Student: Which surface of the target does this antibody Fv cover? These are the starting sequences.

Target, a transcriptional regulator: MRMTIGERIKIMRESERLTSLPDTAKMLGLNRDALWRYESGKTIPNAEVIEQILNNPRFEKYALWFMTGKIAPESGQIAPALAHYGQEPTDLPPSERKIG

Starting binder: VH: QVQLVQSGAEVKKPGASVKVSCKASGYTDNNFALNWMRQAPGQGLEWMGWIVPANGRTTYADKFQGRVTFTLDTSISTAYMELSRLRSDDTAVYYCARVNDDDDGSPGGFYIWGQGTLVTVSS VL: DVVMTQSPLSLPVTLGQPASISCRSSQSLLNRYGDTLLHWYLQKPGQSPQLLIYLVSNRASGVPDRFSGSGSGTDFTLKISRVEAEDVGVYYCMQESKNSTTFGQGTKLEIK

Here is the predicted structure of the unmutated complex.
Amino acid sequence: MRMTIGERIKIMRESERLTSLPDTAKMLGLNRDALWRYESGKTIPNAEVIEQILNNPRFEKYALWFMTGKIAPESGQIAPALAHYGQEPTDLPPSERKIG
Amino acid sequence: QVQLVQSGAEVKKPGASVKVSCKASGYTDNNFALNWMRQAPGQGLEWMGWIVPANGRTTYADKFQGRVTFTLDTSISTAYMELSRLRSDDTAVYYCARVNDDDDGSPGGFYIWGQGTLVTVSS
Amino acid sequence: DVVMTQSPLSLPVTLGQPASISCRSSQSLLNRYGDTLLHWYLQKPGQSPQLLIYLVSNRASGVPDRFSGSGSGTDFTLKISRVEAEDVGVYYCMQESKNSTTFGQGTKLEIK
Repeated sequence: MRMTIGERIKIMRESERLTSLPDTAKMLGLNRDALWRYESGKTIPNAEVIEQILNNPRFEKYALWFMTGKIAPESGQIAPALAHYGQEPTDLPPSERKIG
Repeated sequence: QVQLVQSGAEVKKPGASVKVSCKASGYTDNNFALNWMRQAPGQGLEWMGWIVPANGRTTYADKFQGRVTFTLDTSISTAYMELSRLRSDDTAVYYCARVNDDDDGSPGGFYIWGQGTLVTVSS
Repeated sequence: DVVMTQSPLSLPVTLGQPASISCRSSQSLLNRYGDTLLHWYLQKPGQSPQLLIYLVSNRASGVPDRFSGSGSGTDFTLKISRVEAEDVGVYYCMQESKNSTTFGQGTKLEIK
């Protein structure tokens, strides 16, 4: 297993230069410690939480990458800047992308 | 509400292993870490690590790294803690515990605790 | 590891009087996440621990309002405004991190 859901959330957050987890949680409509627990792997966010995160205007451009590891730049779907350097963006499974 | 029911007391000799079970009953959300603690007689609580049932990820406290293993049998909603190469100072009550998963996506502290399992290590 | 130090370790209290328990961490618990993952538990005689306070100052469900928590950084306090007989037991503070969770030594509260 390569990249957890929590690690993908962290990549998006850091790529948006959102350094405060409480402020980011507030922006996303989540409880203050929720992001910490998701990013640490102690809690797996449920589908409603994932939808809440990916519908946010800061993150919706990463939704395809988040769910599939693929991108579609012509449709405005891109990878976060901190996604694993050197990965093939469209054909690799998400499990081969690592953030570090 | 979820309840955690642990296996019964065990008596072991030094050098043996013990495997304590923790069965979830009622509604349970496998997305939340299950934590293991122990408490030696007359002593305080000591955290041993956690496992997330849905994906099997584990973290072990440094003190127990290499001696403790957390496993799952998801078909019966049961987690296991196995401690190997037992010593007399491993005599303790072992607990499983987790956060509350009923009301929000950001639960606080360990709200749900098993009843504890006494493991006695004596020659 | 973060060492959590409680004081006092033994706390005899007269019924109806206030009680205060201190918990100090060896490192600041103000982490880069902006929250302080410090919790308080009561272990009544013969029972599993039960959560009293989470995230420094939030009472767990069913916990009476005579219990309150406060503090920041390295210094945290649990207060009981008026001790009742059912408050007897050992109180633990706990800090929670990804790779290390540690408890204080415990404070045994007894009615004198």

Tutor: It covers a helical face bearing Asp33, Trp36 and Arg37, the following loop through Ile44, and a neighbouring patch around Leu21. Numbering runs sequentially along each chain, and binder residues are marked VH or VL. All structures and effects on binding here are a prediction model's presumably sensible guesses rather than measurements.

Student: What does VL L37Q do? The leucine rests against target Trp36.

Tutor: Predicted affinity increases, so this candidate becomes the reference, the design that new candidates are built on and compared with. Glutamine keeps the Trp36 contact and adds a hydrogen bond to target Asp33, which probably explains the gain. VH Arg57 also picks up a hydrogen bond to the backbone of target Arg2.

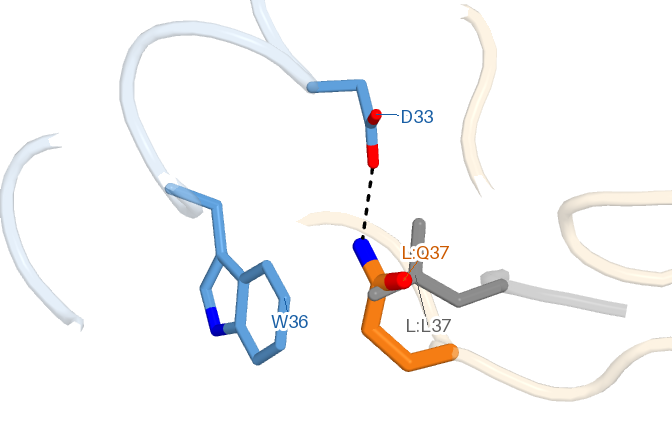
VL L37Q beside target Asp33 and Trp36, with the old side chain gray, the new one orange and target residues blue. Throughout, dashed lines are the polar contacts of just the one model drawn; the text goes by what most predictions agree on, which may be fewer bonds.

Student: And VH V99Y + VL Q37W? That replaces this glutamine and a valine that grazes target Arg37.

Tutor: The predicted effect is strongly negative, and no reliable binding pose emerges. Two large rings may crowd the helix, though neither can be blamed alone.

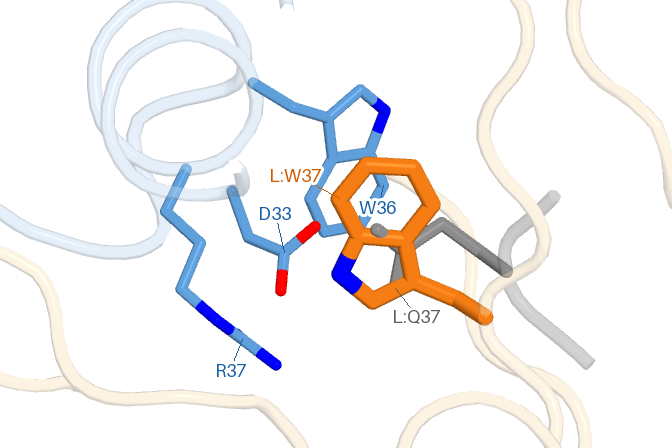
VL Q37W with target Asp33, Trp36 and Arg37.

Student: In VH F32S + R57L, the phenylalanine lies against target Thr43, and the arginine reaches target Arg2 and Thr4. What happens?

Tutor: Predicted affinity is about unchanged, so the reference stays. Serine hydrogen-bonds to Thr43 and leucine meets target Gly41, perhaps offsetting the contacts given up.

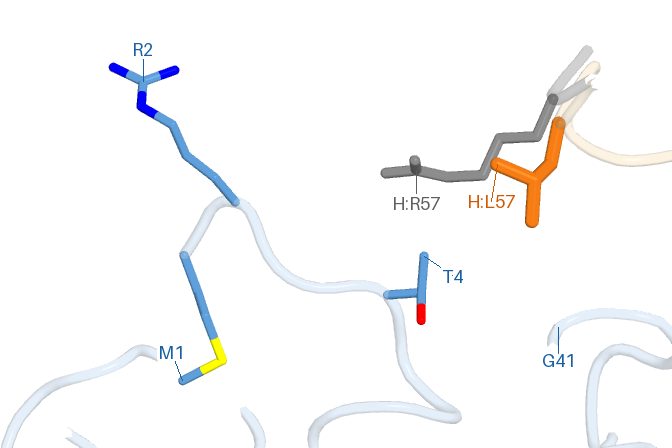
VH R57L with target Arg2, Thr4 and Gly41.

Student: What about VL N31D, where the asparagine only brushes target Trp36?

Tutor: The predicted effect is neutral, and the substitution is not kept. The aspartate finds no lasting partner on the target.

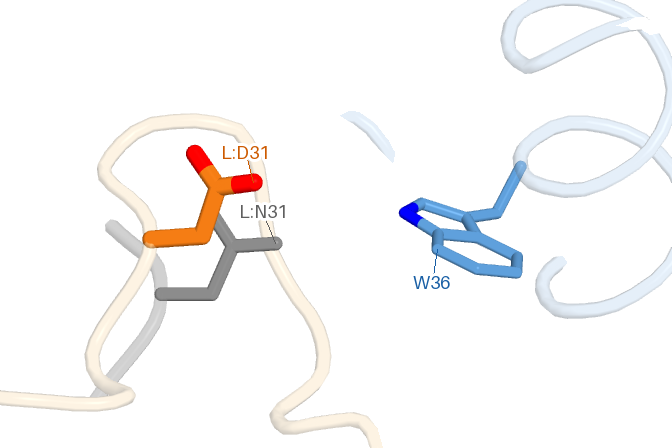
VL N31D beside target Trp36.

Student: How does VH V99W + S106W fare? Both old residues skim target Arg37, and the serine also skims target Asn31 and Asp33.

Tutor: Predicted affinity decreases. VH Trp106 leans on Asn31, but VH Trp99 makes only glancing contacts. Meanwhile VH Val52 loses target Lys42 and VH Arg57 loses its bond to target Arg2, suggesting that the bulk disturbs the fit elsewhere.

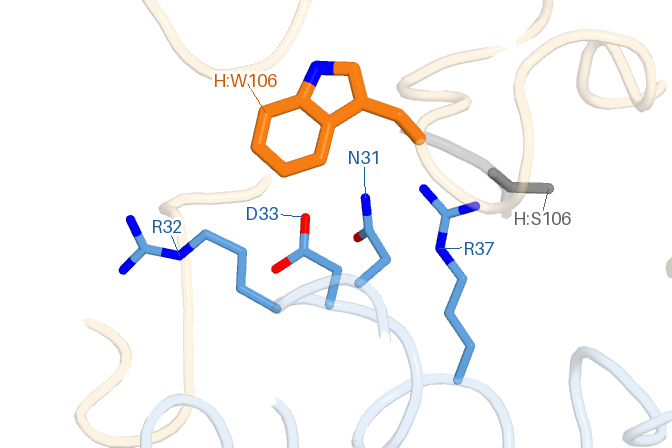
VH S106W with target Asn31, Arg32, Asp33 and Arg37.

Student: And VH V99L + VL T101V, at positions just within reach of target Arg37 and Lys42, respectively?

Tutor: There is a large decrease in predicted affinity, with no dependable pose. Such faint original contacts do not explain it.

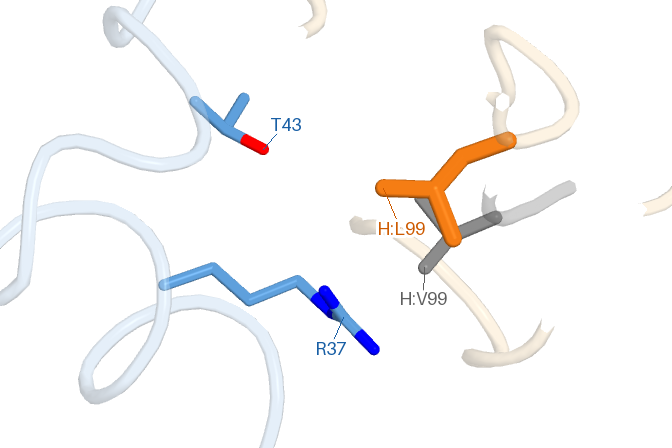
VH V99L near target Arg37 and Thr43.

Student: What of VH A33I + A54L? VH Ala33 nestles against target Lys42, their backbones hydrogen-bonded, while VH Ala54 grazes target Ile44.

Tutor: Predicted affinity decreases sharply, and the binder cannot be placed with confidence. Backbone pairing needs a close approach, which larger side chains could obstruct, though the two substitutions are not separated.

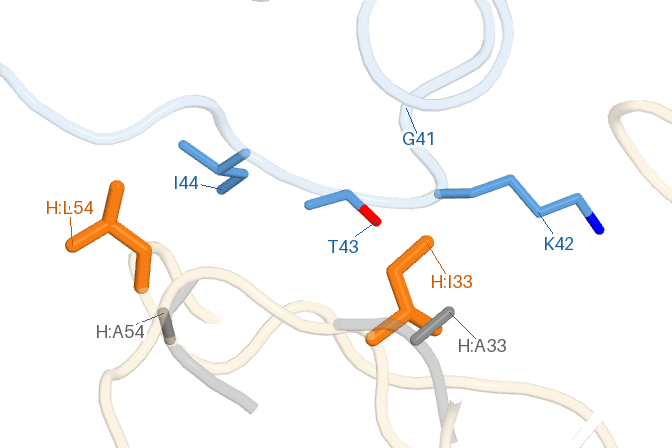
VH A33I + A54L along target Gly41 to Ile44.

Student: VL Lys98 lies against target Ser40. What does VL K98R do?

Tutor: It leaves predicted affinity about level and is not carried forward. Arginine adds a salt bridge to target Glu7 and a hydrogen bond to the Ser40 backbone, while VH Arg57 loses its bond to target Arg2. New polar contacts may only repay the cost of shedding water.

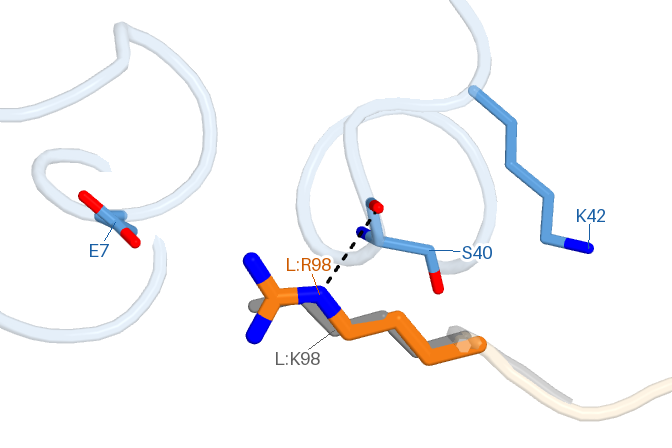
VL K98R with target Glu7, Ser40 and Lys42.

Student: And VL Y33L + K98Y? Besides that lysine, it replaces a tyrosine that touches target Leu21 and pairs with its backbone.

Tutor: The predicted effect is negative. Leucine contacts target Leu21 and Trp36 but lacks the backbone bond, and VL Tyr98 hardly reaches the target. The binder shifts, and VL Gln37 and VH Arg57 lose their hydrogen bonds too. Together these losses plausibly account for the result.

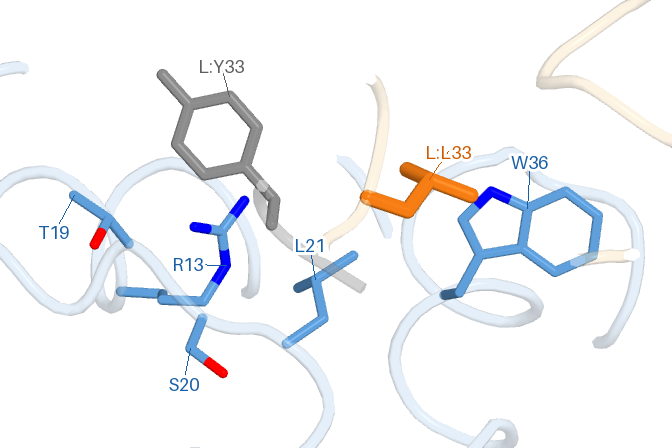
VL Y33L with target Arg13, Leu21 and Trp36.

Student: What about VH V52W + VL E96Q? The valine touches target Lys42 and Ile44, and the glutamate touches target Trp36 and forms a salt bridge with Lys42.

Tutor: Predicted affinity decreases greatly, leaving no trustworthy pose. Neutralising the lysine's partner, crowding its loop, or both could be responsible.

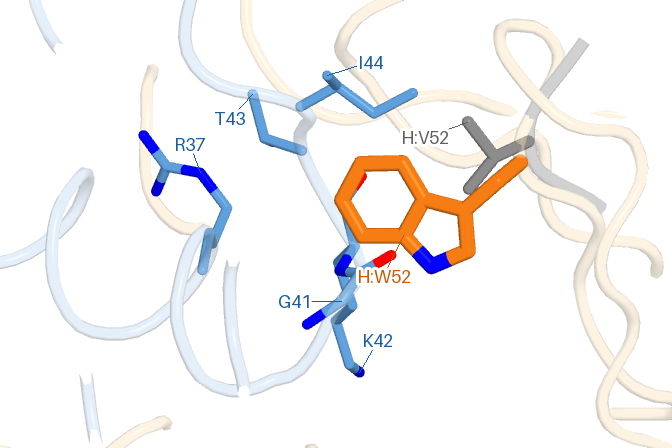
VH V52W laid onto the earlier design's pose, with target Lys42, Thr43 and Ile44.

Student: And VH G108Y + VL D35W? The glycine's backbone hydrogen-bonds to target Asp33, and the aspartate pairs with target Arg32.

Tutor: The predicted effect is severely negative, and the pose is uncertain. Tryptophan cannot replace a salt bridge, and tyrosine may not fit where glycine does.

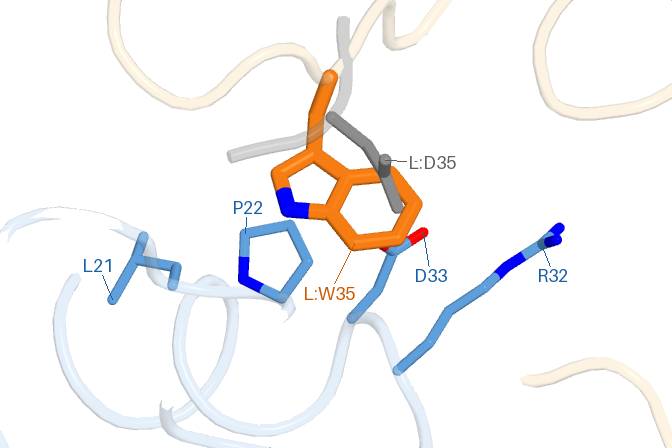
VL D35W with target Leu21, Pro22, Arg32 and Asp33.

Student: What does VH S106T + G108Y do? It changes that glycine along with the serine that skims target Asn31, Asp33 and Arg37.

Tutor: Again predicted affinity decreases steeply, with no settled pose. Suspicion falls on the shared VH G108Y, since glycine permits tight turns, but it never appears alone.

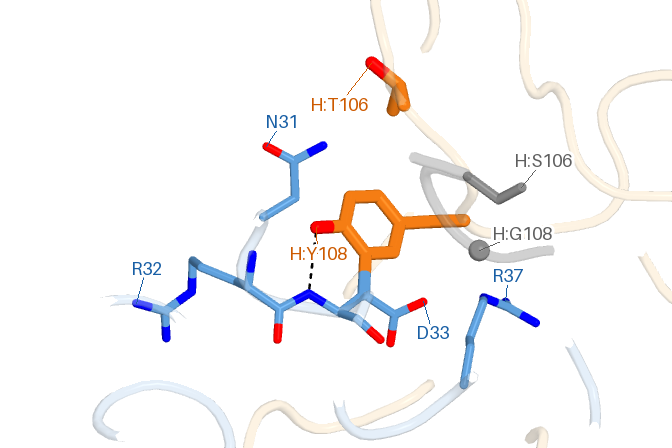
VH S106T + G108Y with target Asn31, Arg32, Asp33 and Arg37.

Student: How about VL Y33D + D35E, at the tyrosine on target Leu21 and the aspartate paired with target Arg32?

Tutor: The predicted effect is positive, and this becomes the reference. VL Asp33 keeps both Leu21 interactions and forms salt bridges with target Lys10 and Arg13. The longer VL Glu35 retains Arg32 and reaches target Trp36. VH Val99 settles against target Arg37, while VH Arg57 loses its bond to target Arg2. The gains seem to outweigh repulsion, for VL Asp33 sits near target Glu14 and Glu39, and VL Glu35 near target Asp33.

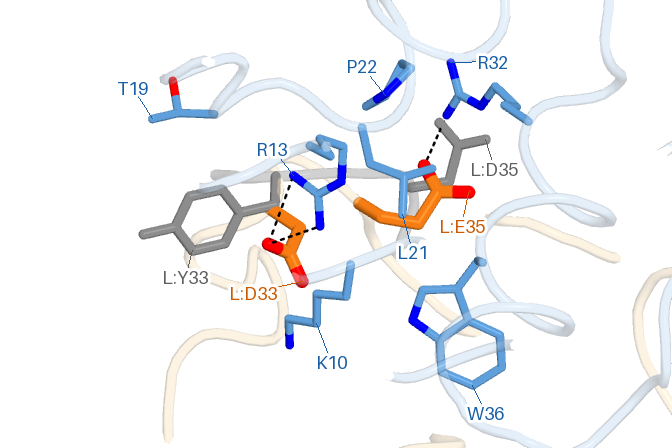
VL Y33D + D35E with target Lys10, Arg13, Leu21, Arg32 and Trp36.

Student: What follows from VL D33N + K98R? The aspartate holds those salt bridges, and the lysine now contacts target Glu7 and Ser40.

Tutor: Predicted affinity decreases. Asparagine keeps target Leu21 but trades the salt bridges for a hydrogen bond to target Arg13. Arginine keeps the lysine's contacts and bonds to the Ser40 backbone. Since VL K98R alone is neutral earlier, the lost negative charge is the likelier cause.

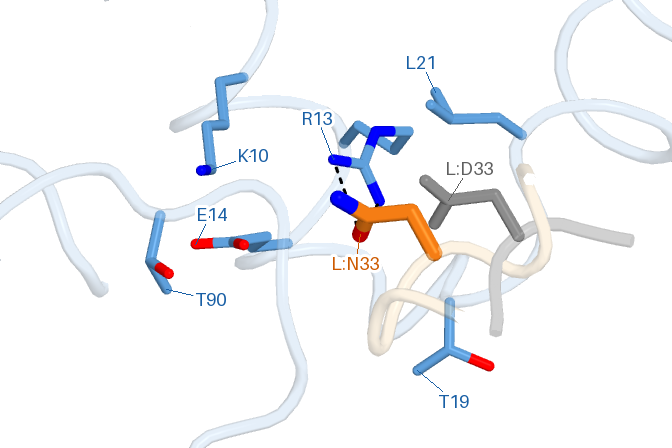
VL D33N with target Lys10, Arg13, Glu14 and Leu21.

Student: And VL N31D + L55M? The asparagine brushes target Trp36, and the leucine rests on target Asp33.

Tutor: Predicted affinity increases, and both substitutions enter the reference. In a shifted pose, VL Asp31 hydrogen-bonds to Trp36, and the flexible methionine spans target Arg32 and Asp33. VL N31D alone is neutral earlier, so the gain may come from methionine, the aspartate's changed surroundings, or both.

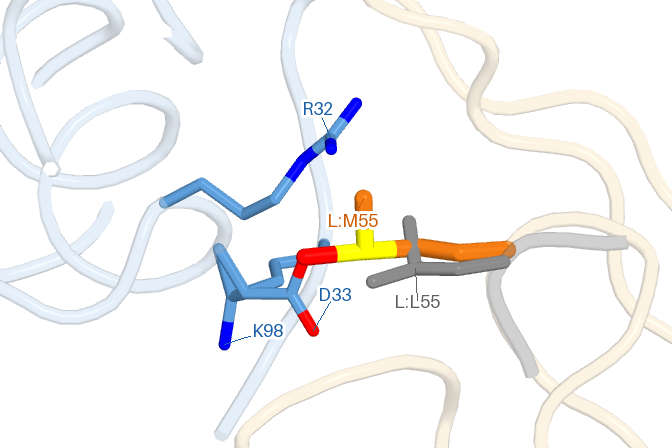
VL L55M with target Arg32 and Asp33, the old binder laid onto the new pose.

Student: What does VL Q37Y + M55L do, replacing that methionine and the glutamine against target Trp36?

Tutor: Its predicted effect is strongly negative. Tyrosine still touches Trp36, but the binder moves and leucine scarcely reaches target Arg32 and Asp33. VL Asp31 loses its bond to Trp36, and VL Asp33 its bridge to target Lys10. Earlier references tolerate the leucine, so the tyrosine's bulk is the stronger suspect.

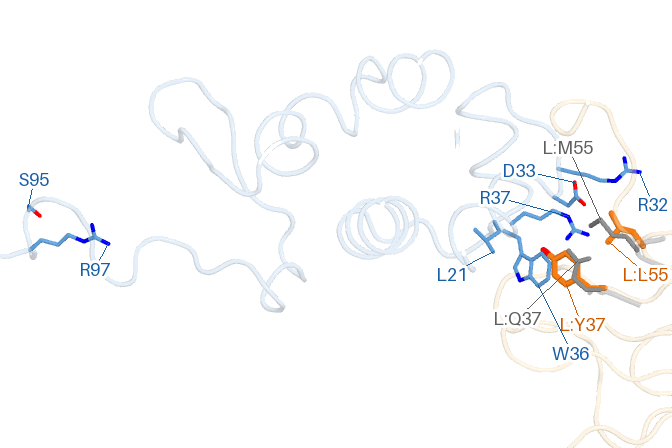
VL Q37Y + M55L with target Arg32, Asp33, Trp36 and Arg37.

Student: And VH N35L, where the asparagine has no consistent contact with the target?

Tutor: Predicted affinity decreases markedly. Leucine has no consistent contact either, while VH Trp50 gains one with target Gly41 and VL Glu96 with target Lys42. The contacts do not explain the loss; the asparagine may support the binder's own loops.

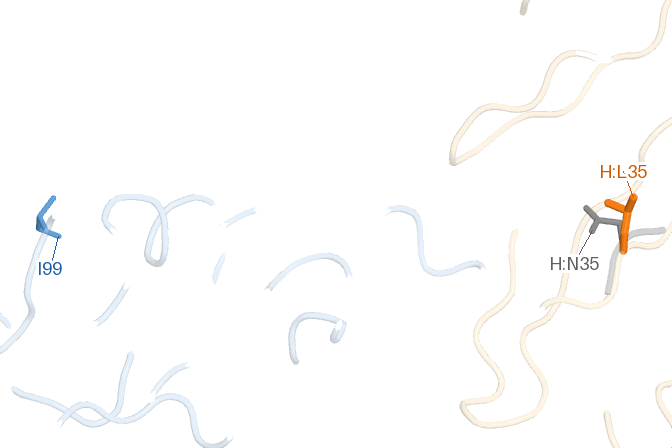
VH N35L with target Ile99.

Student: What about VH V99I + F110W? The valine lies on target Arg37, and the phenylalanine has no regular target partner.

Tutor: Predicted affinity hardly moves, and the reference stays. Isoleucine keeps the Arg37 contact and tryptophan adds none, so the interface seems much the same.

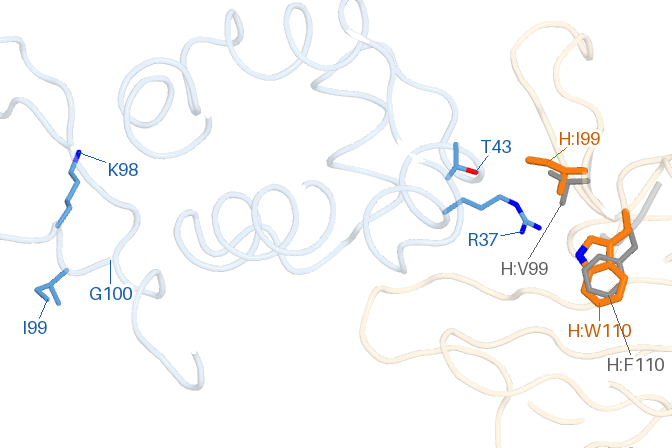
VH V99I + F110W with target Arg37 and Thr43.

Student: Which design is best overall?

Tutor: The one carrying VL N31D + Y33D + D35E + L37Q + L55M. Its predicted affinity is far higher than at the start, and its interface is modelled with confidence.

Final binder: VH: QVQLVQSGAEVKKPGASVKVSCKASGYTDNNFALNWMRQAPGQGLEWMGWIVPANGRTTYADKFQGRVTFTLDTSISTAYMELSRLRSDDTAVYYCARVNDDDDGSPGGFYIWGQGTLVTVSS VL: DVVMTQSPLSLPVTLGQPASISCRSSQSLLDRDGETQLHWYLQKPGQSPQLLIYMVSNRASGVPDRFSGSGSGTDFTLKISRVEAEDVGVYYCMQESKNSTTFGQGTKLEIK

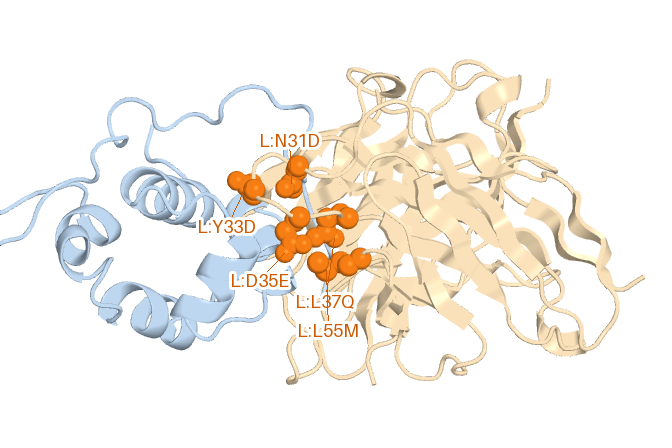
The whole final complex, with the target pale blue, the binder pale orange and side chains that differ from the start as orange spheres.

Student: So what does this target want from a binder?

Tutor: The predictions favor acidic side chains facing its basic ones: VL Asp33 at Lys10 and Arg13, VL Glu35 at Arg32, and VL Glu96 at Arg37 and Lys42. Around target Trp36 they favor modest polar residues, VL Gln37 and Asp31, with flexible VL Met55 over target Arg32 and Asp33. Only Gln37 shows its benefit as a single substitution.

They also favor keeping the backbone pairing of VH Asn31 and Ala33 with target Ile44 and Lys42, flanked by hydrophobic VH Trp50 and Val52, along with valine or isoleucine at VH 99. They argue against leucine in place of VH Asn35. Less certainly, since these come in pairs, they discourage aromatic rings at VL 35 and 37, added bulk at VH 33, 52, 54 and 108, and neutralising the acids at VL 33 and 96.